How an antibody Fv might grip a helical face of a winged helix-turn-helix protein

The site mixes greasy and charged chemistry at close quarters. On its helices, tyrosine, tryptophan and leucine side chains sit among arginines, lysines and acids, and a neighboring loop adds two prolines with a histidine between them. A binder has to cover the rings and aliphatic groups without stranding the charges beside them. The target is a winged helix-turn-helix domain-containing protein from Bacillaceae, a fold often found in DNA-binding proteins. The binder is an antibody Fv, with a heavy chain (VH) and a light chain (VL). The structures here are computed, as are the verdicts on binding, and any of them may be mistaken.

Target sequence: MDKDNGFPNNKQLREATLIALEELGGSAKTQDINAKVIELLEIPEDIVKLPHPDGVCTLLDYRLRWARTDLKGIRSIENTKRGIWSLVHIQKNDFN
Starting design: VH: QVQLQESGAEVMKPGASVKISCKATGYTFTNYFMEWVKQRPGHGLEWIGEIYPFAGYTYYNEKFKGKATFTADTSSNTAYMQLSSLTSEDSAVYYCARNDHEGNYWGQGTTLTVSS VL: DIELTQSPATLSVTPGDSVSLSCRASQSIGRFLHWYQQKSHESPRLLIKYDSERESGIPSRFSGSGSGTDFTLSINSVETEDFGMYFCQQGYDMPRTFGGGTKLEIK

Numbering runs sequentially along each chain as shown. Binder residues carry a VH or VL label, and the rest belong to the target. In the starting model, VH covers the target's L59, Y62 and W66 and the loop at P51 to P53, while VL sits over R14, D70, G73 and I74 and reaches K11. Each trial changed the working design, meaning the best design so far, which at first was the starting design.

Trial 1 made one substitution in CDR-L2, VL Y50N. The tyrosine hydrogen-bonded to the target's D70 and lay against D70, G73 and I74. The variant ranked far lower, and the working design stayed as it was. The model gave no reliable placement for N50, so its contacts cannot be read. A likely reason is the loss of the aromatic ring, since asparagine is polar but much smaller.

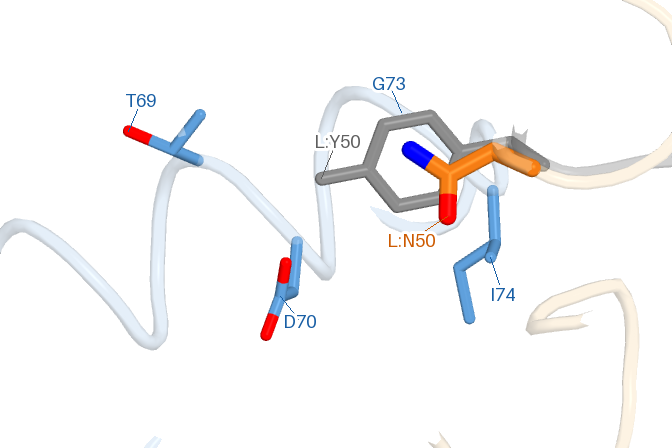
Close-up of VL Y50N laid onto the earlier design's pose, with the old side chain gray, the new one orange and the target's T69, D70, G73 and I74 blue. Here and below, any dashes link polar atoms that lie close in one sampled model; the text goes by what most predictions agree on, which may be fewer bonds.

Trial 2 combined VH Y52F + VL Y50N + VL S52G. VH Y52, in CDR-H2, rested on L59; VL Y50 made the D70 contacts already described; VL S52 only grazed R75. The combination was predicted to bind much worse, and it was not carried forward. Again the binding pose was too uncertain to interpret. VL Y50N had done similar damage alone, so this trial says little about the other two substitutions.

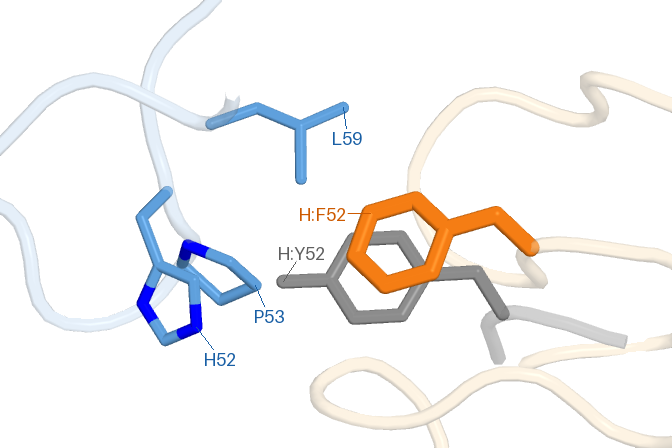
Close-up of VH Y52F, with the target's H52, P53 and L59.

Trial 3 paired VH A55I in CDR-H2 with VL M94E in CDR-L3. Neither original residue held a lasting contact with the target. The pair came out ahead in the prediction and became the working design. VH I55 now brushed L50 and L59, and VL E94 came lightly near K3 and N9. A greasy side chain suits leucines and an acid suits a lysine, but contacts this light do not fully explain the gain, and the two substitutions were not separated.

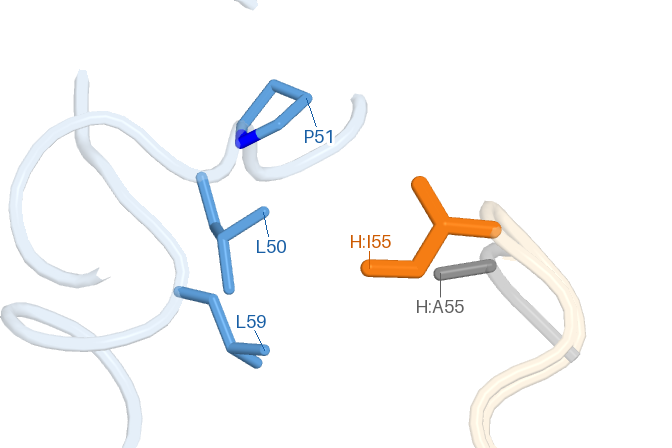
Close-up of VH A55I, with the target's L50, P51 and L59.

Trial 4 tested VH N31F in CDR-H1, where the asparagine touched H52. The variant ranked about level with the working design, which was kept. The phenylalanine touched H52, P53 and D54, and its backbone hydrogen-bonded to H52. Elsewhere, the salt bridge between VH E102 and the target's R65 disappeared. The larger ring's added contact may have been offset by that lost charge pairing.

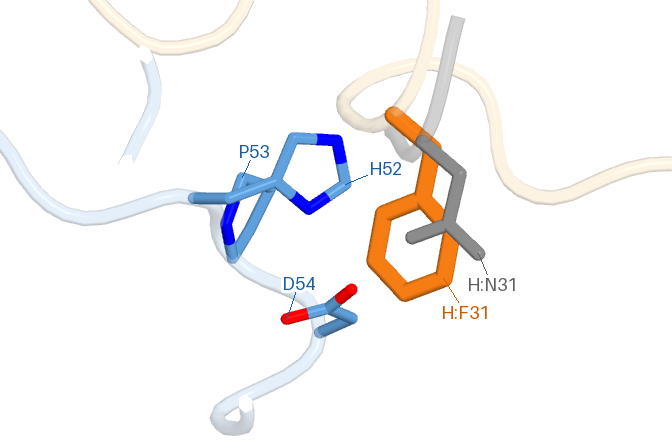
Close-up of VH N31F, with the target's H52, P53 and D54.

Trial 5 joined VH N31S + VH Y32W + VL F32Y. VH N31 touched H52, VH Y32 made only slight contact with Y62, and VL F32, in CDR-L1, lay against R14, D70 and I74. The triple variant showed no clear change in predicted binding, so the working design stood. VL Y32 kept the phenylalanine's contacts and added a hydrogen bond to R14, while VH S31 and VH W32 made only light contacts. VH I55 settled on L50 and VH Y59 hydrogen-bonded to R63, but VH H101 lost Y62. These mixed changes fit a flat result without showing what each substitution did.

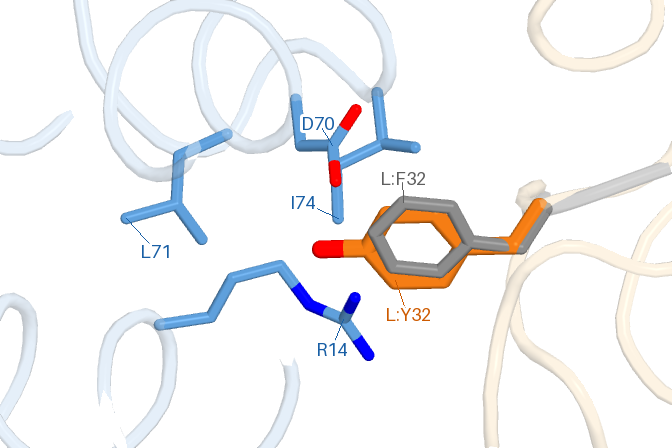
Close-up of VL F32Y, with the target's R14, D70, L71 and I74.

Trial 6 brought together VL Y50T and VL R96K. VL Y50 still had its hydrogen bond to D70 and its contacts with D70, G73 and I74, whereas VL R96 had no stable contact with the target. The pair ranked far lower and was dropped. No trustworthy pose emerged for either new residue. Threonine, like asparagine, lacks an aromatic ring, which may be the main problem, although VL R96K was not tested separately.

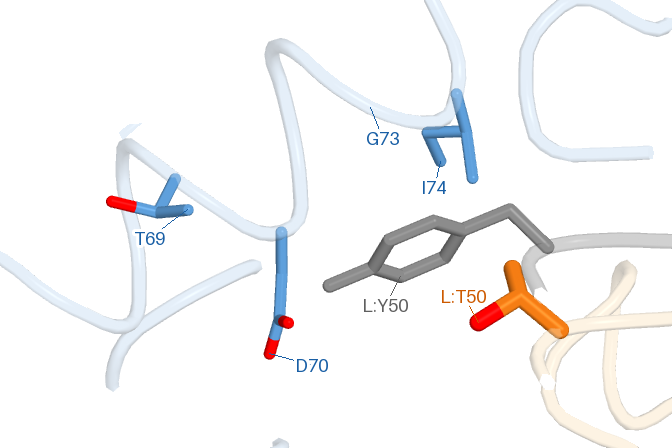
Close-up of VL Y50T, with the target's T69, D70, G73 and I74.

Trial 7 combined VH Y57F in CDR-H2 with VL F32W. VH Y57 touched N5 and L50; VL F32 touched R14, D70 and I74. Together they were predicted to bind much worse, leaving the working design in place. VH F57 moved from N5 to F7 while keeping L50, and VL W32 exchanged D70 for L71. In CDR-H3, VH D100 lost W66, VH H101 lost Y62, and VH E102 gave up its salt bridge with R65 for contact with W66. The bulkier tryptophan may have disturbed the fit, but the pair cannot be untangled.

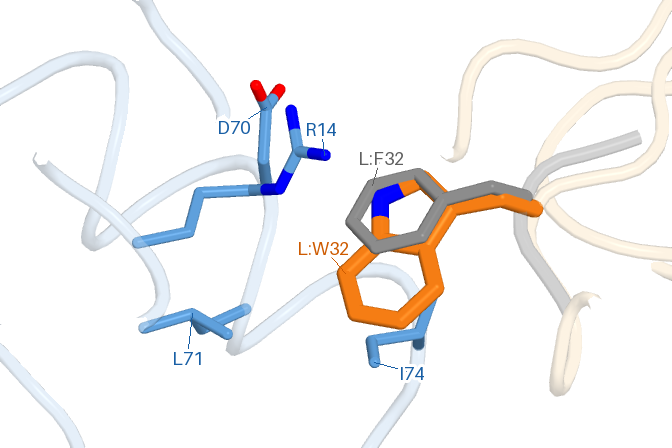
Close-up of VL F32W, with the target's R14, D70, L71 and I74.

Trial 8 made VL Y92E in CDR-L3. The tyrosine lay against K11, and its backbone hydrogen-bonded to R14. The variant ranked about equal to the working design and was not adopted. VL E92 kept the backbone bond and gained a salt bridge with R14, but it lost K11 and sat near the acidic E15. The new attraction probably offset the lost contact and the nearby repulsion.

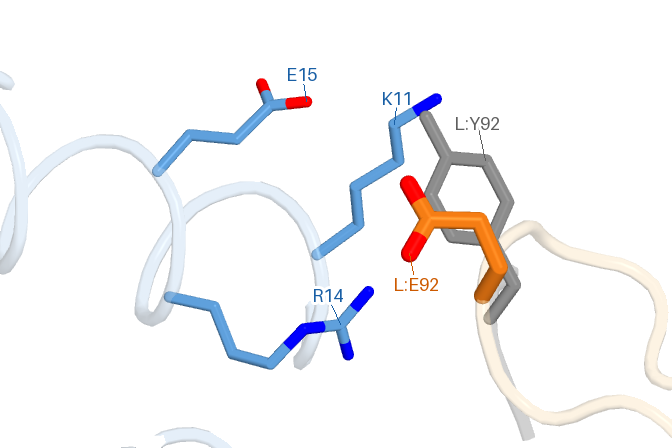
Close-up of VL Y92E, with the target's K11, R14 and E15.

Trial 9 put VH F54Y together with VL Y92P. VH F54, in CDR-H2, rested on P51 and P53; VL Y92 had the K11 contact and the backbone bond to R14. The pair came out behind in the prediction, and the working design was retained. VH Y54 kept both prolines. VL P92 instead touched N10 and D70, with a backbone hydrogen bond to N10. VH H101 gained a hydrogen bond to D70 and VL E94 one to N10, while VH H101 lost Y62. Proline has no aromatic ring to replace tyrosine's, a plausible cost, though VH F54Y may also have contributed.

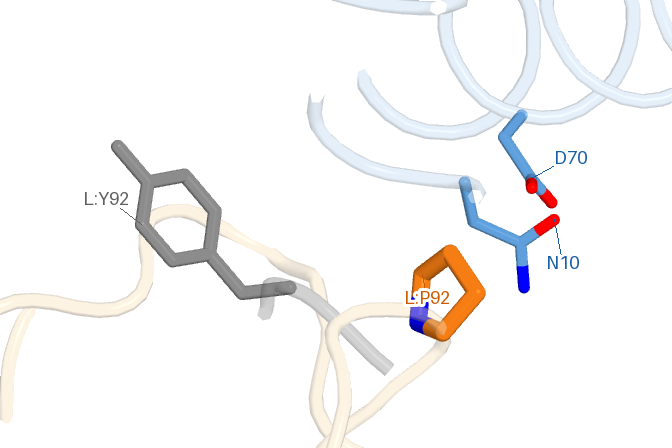
Close-up of VL Y92P, the old binder laid onto the new pose, with the target's N10 and D70.

Trial 10 changed one CDR-L3 residue, VL D93K. The aspartate sat against the target's K11. The lysine variant ranked lower, so the working design did not change. VL K93 still touched K11, but a pairing of opposite charges had become one of like charges. That repulsion is the simplest explanation.

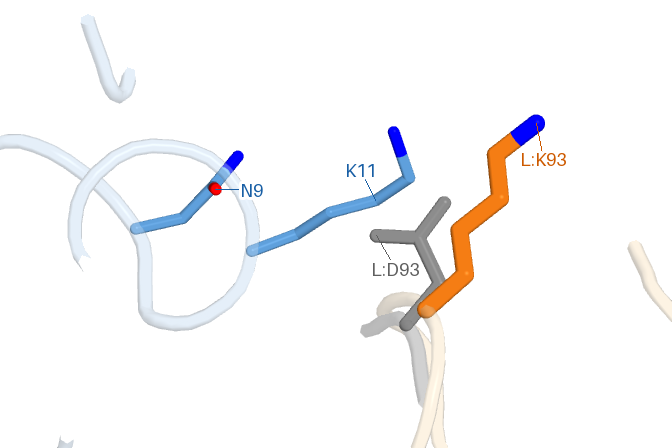
Close-up of VL D93K, with the target's N9 and K11.

Trial 11 joined VH Y32G and VL F32W. VH Y32 had only a light touch on Y62, while VL F32 covered R14, D70 and I74. The pair was predicted to bind worse and was set aside. VL W32 kept those contacts, added L71, and hydrogen-bonded through its side chain to the backbone of D70. VH I55 reached L50 and P51, and the backbone of VL G91 bonded to R14. Against that, VH H101 lost Y62, VH E102 lost its salt bridge with R65, and VL R31 lost R75. The lost charge pairing may matter, but the contacts do not settle which substitution was responsible.

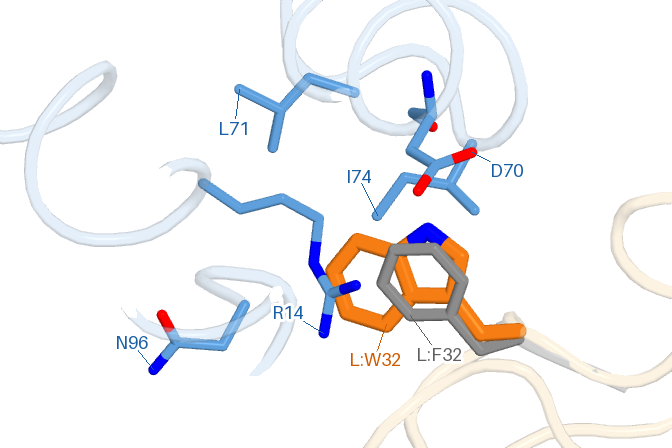
Close-up of VL F32W, with the target's R14, D70, L71, I74 and N96.

Trial 12 combined VH Y52R with VL D93N. VH Y52 rested on L59 and VL D93 on K11. The pair ranked far lower, and the working design held. VH R52 made only slight contact with L59 and Y62, while VL N93 stayed against K11 without the aspartate's charge. VH Y57 lost N5, VH E102 lost its salt bridge with R65, and VL R31 lost R75. A charged arginine is a poor substitute for a ring beside leucine, which may explain part of the drop.

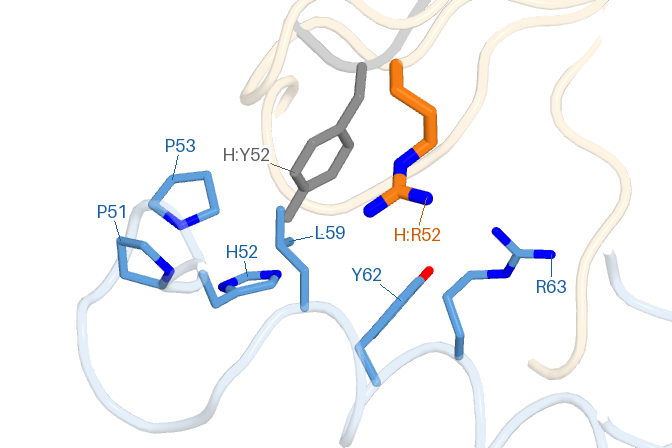
Close-up of VH Y52R, with the target's P51, H52, P53, L59, Y62 and R63.

Trial 13 tested VH Y52F by itself. The tyrosine's contact was with L59. This variant ranked higher and became the new working design. VH F52 touched H52 and P53 as well as L59. Removing the polar hydroxyl probably suits this largely greasy pocket of contacts. The same substitution had appeared in trial 2, but there it came with VL Y50N.

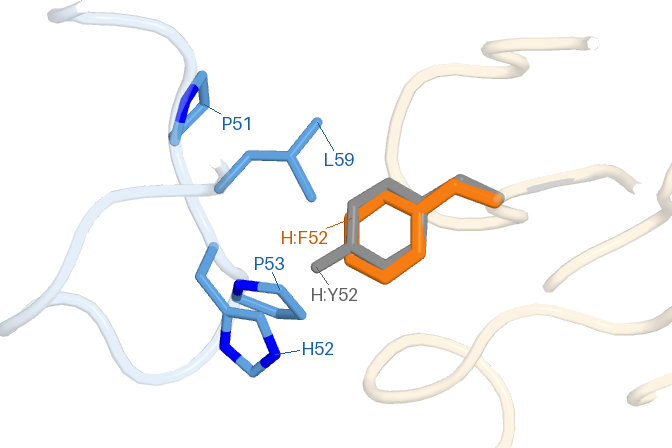
Close-up of VH Y52F, with the target's P51, H52, P53 and L59.

Trial 14 repeated VL Y92E, now in the design carrying VH F52. As before, the tyrosine touched K11 and its backbone bonded to R14. The prediction again put the variant about level, and the working design was kept. VL E92 held the backbone bond and formed a salt bridge with R14, at the cost of K11. VH I55 gained L59, but VH F33 lost it, and the side chain of VL R31 lost its hydrogen bond to the backbone of I74. One favorable contact again seems to have replaced another.

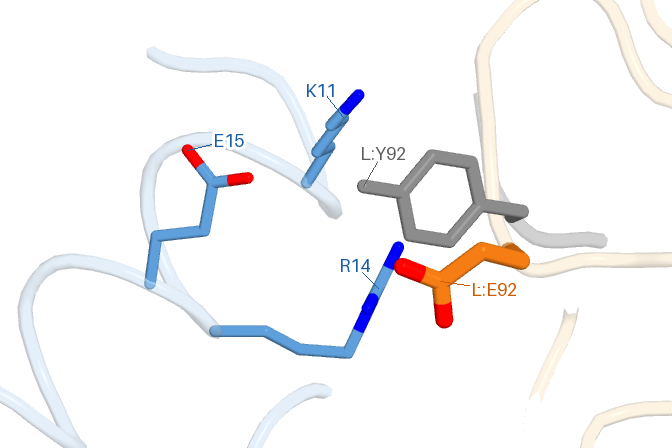
Close-up of VL Y92E, with the target's K11, R14 and E15.

Trial 15 combined VH D100I + VL R31Q + VL Y50W. VH D100 touched W66. VL R31 lay on I74, hydrogen-bonded to its backbone, and sat close to the like-charged R75. VL Y50 bonded to D70 and covered D70, G73 and I74. The triple variant came out ahead and became the working design. VL W50 kept all the tyrosine's contacts, including the hydrogen bond, and added T69; its larger ring may have helped. VL Q31 still touched I74, and VH I100 had no lasting contact. VH E50 gained a salt bridge with R63, VH N99 met W66, and VH H101 bonded to D70, while VH T30 lost P53 and VH H101 lost Y62. The gain belongs to the group.

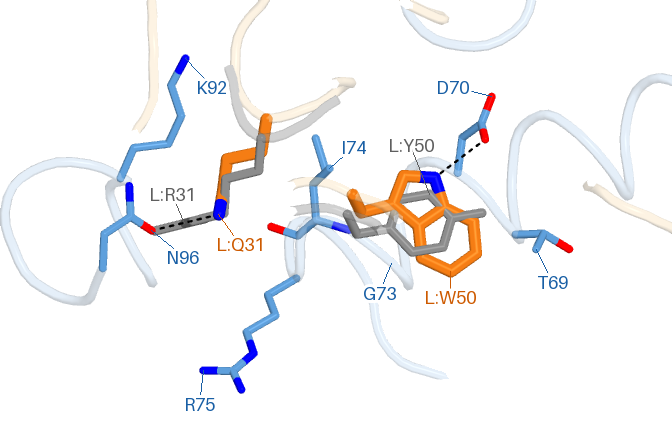
Close-up of VL Y50W and VL R31Q, with the target's T69, D70, G73, I74, R75, K92 and N96.

Trial 16 reversed one of those changes with VL Q31R. The glutamine touched I74. The variant ranked about the same, so the working design kept its glutamine. VL R31 regained the side-chain hydrogen bond to the backbone of I74, and VH Y57 picked up N5. With VL W50 and VH I100 present, the choice between arginine and glutamine seems to matter little, perhaps because the regained bond brings back a positive charge near R75.

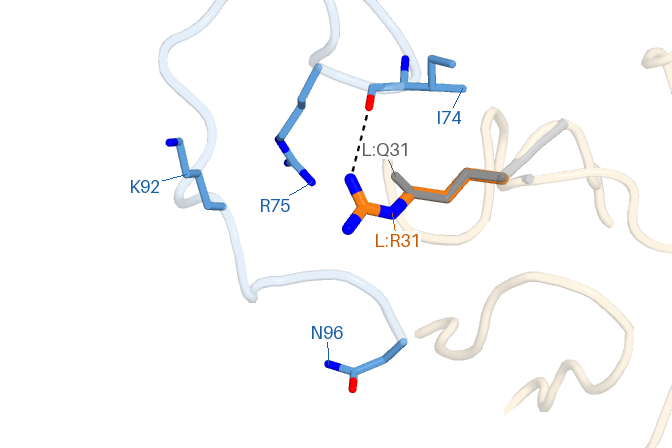
Close-up of VL Q31R, with the target's I74, R75, K92 and N96.

The best design overall was therefore the one from trial 15. It carries VH Y52F, VH A55I, VH D100I, VL R31Q, VL Y50W and VL M94E, and is predicted to bind far better than the starting design.

Final design: VH: QVQLQESGAEVMKPGASVKISCKATGYTFTNYFMEWVKQRPGHGLEWIGEIFPFIGYTYYNEKFKGKATFTADTSSNTAYMQLSSLTSEDSAVYYCARNIHEGNYWGQGTTLTVSS VL: DIELTQSPATLSVTPGDSVSLSCRASQSIGQFLHWYQQKSHESPRLLIKWDSERESGIPSRFSGSGSGTDFTLSINSVETEDFGMYFCQQGYDEPRTFGGGTKLEIK

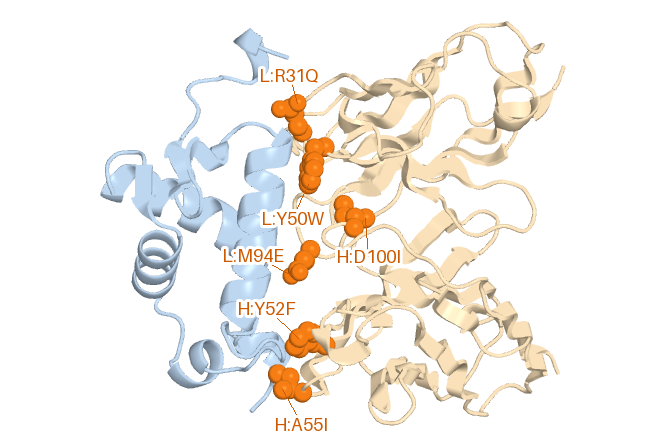
The whole final complex, with the target pale blue, the binder pale orange and the side chains that differ from the start shown as orange spheres.

What the predictions favor most clearly is an aromatic residue at VL 50 that also hydrogen-bonds to D70. Tyrosine served, and tryptophan was part of a winning group. Asparagine alone was far worse, and threonine fell just as far in a pair, so small polar residues are best avoided there. At VH 52, phenylalanine is favored against L59, H52 and P53; arginine did badly, though in company. Isoleucine at VH 55 offers a greasy surface to L50 and P51, but its gain was shared with VL E94, which lies near N9 in the final model.

On the light chain, VL 93 favors an acid facing K11, and lysine there is a poor choice. VL 92 accepts tyrosine or glutamate about equally, while proline appeared only in a losing pair. VL 32 favors phenylalanine over R14, D70 and I74; tyrosine was tolerated in a combination, and tryptophan fell behind in two different pairs. VL 31 takes arginine or glutamine.

On the heavy chain, VH F33 and VH F54 supply rings for the target's aromatic residues and prolines, and VH E50 and VH E102 pair with R63 and R65. VH F33, VH E50 and VH E102 were never substituted, so their importance is inferred from contacts alone. VH 31 looks permissive. Overall, this target seems to want rings over its greasy patches, acids facing its basic residues, and no added positive charge beside K11.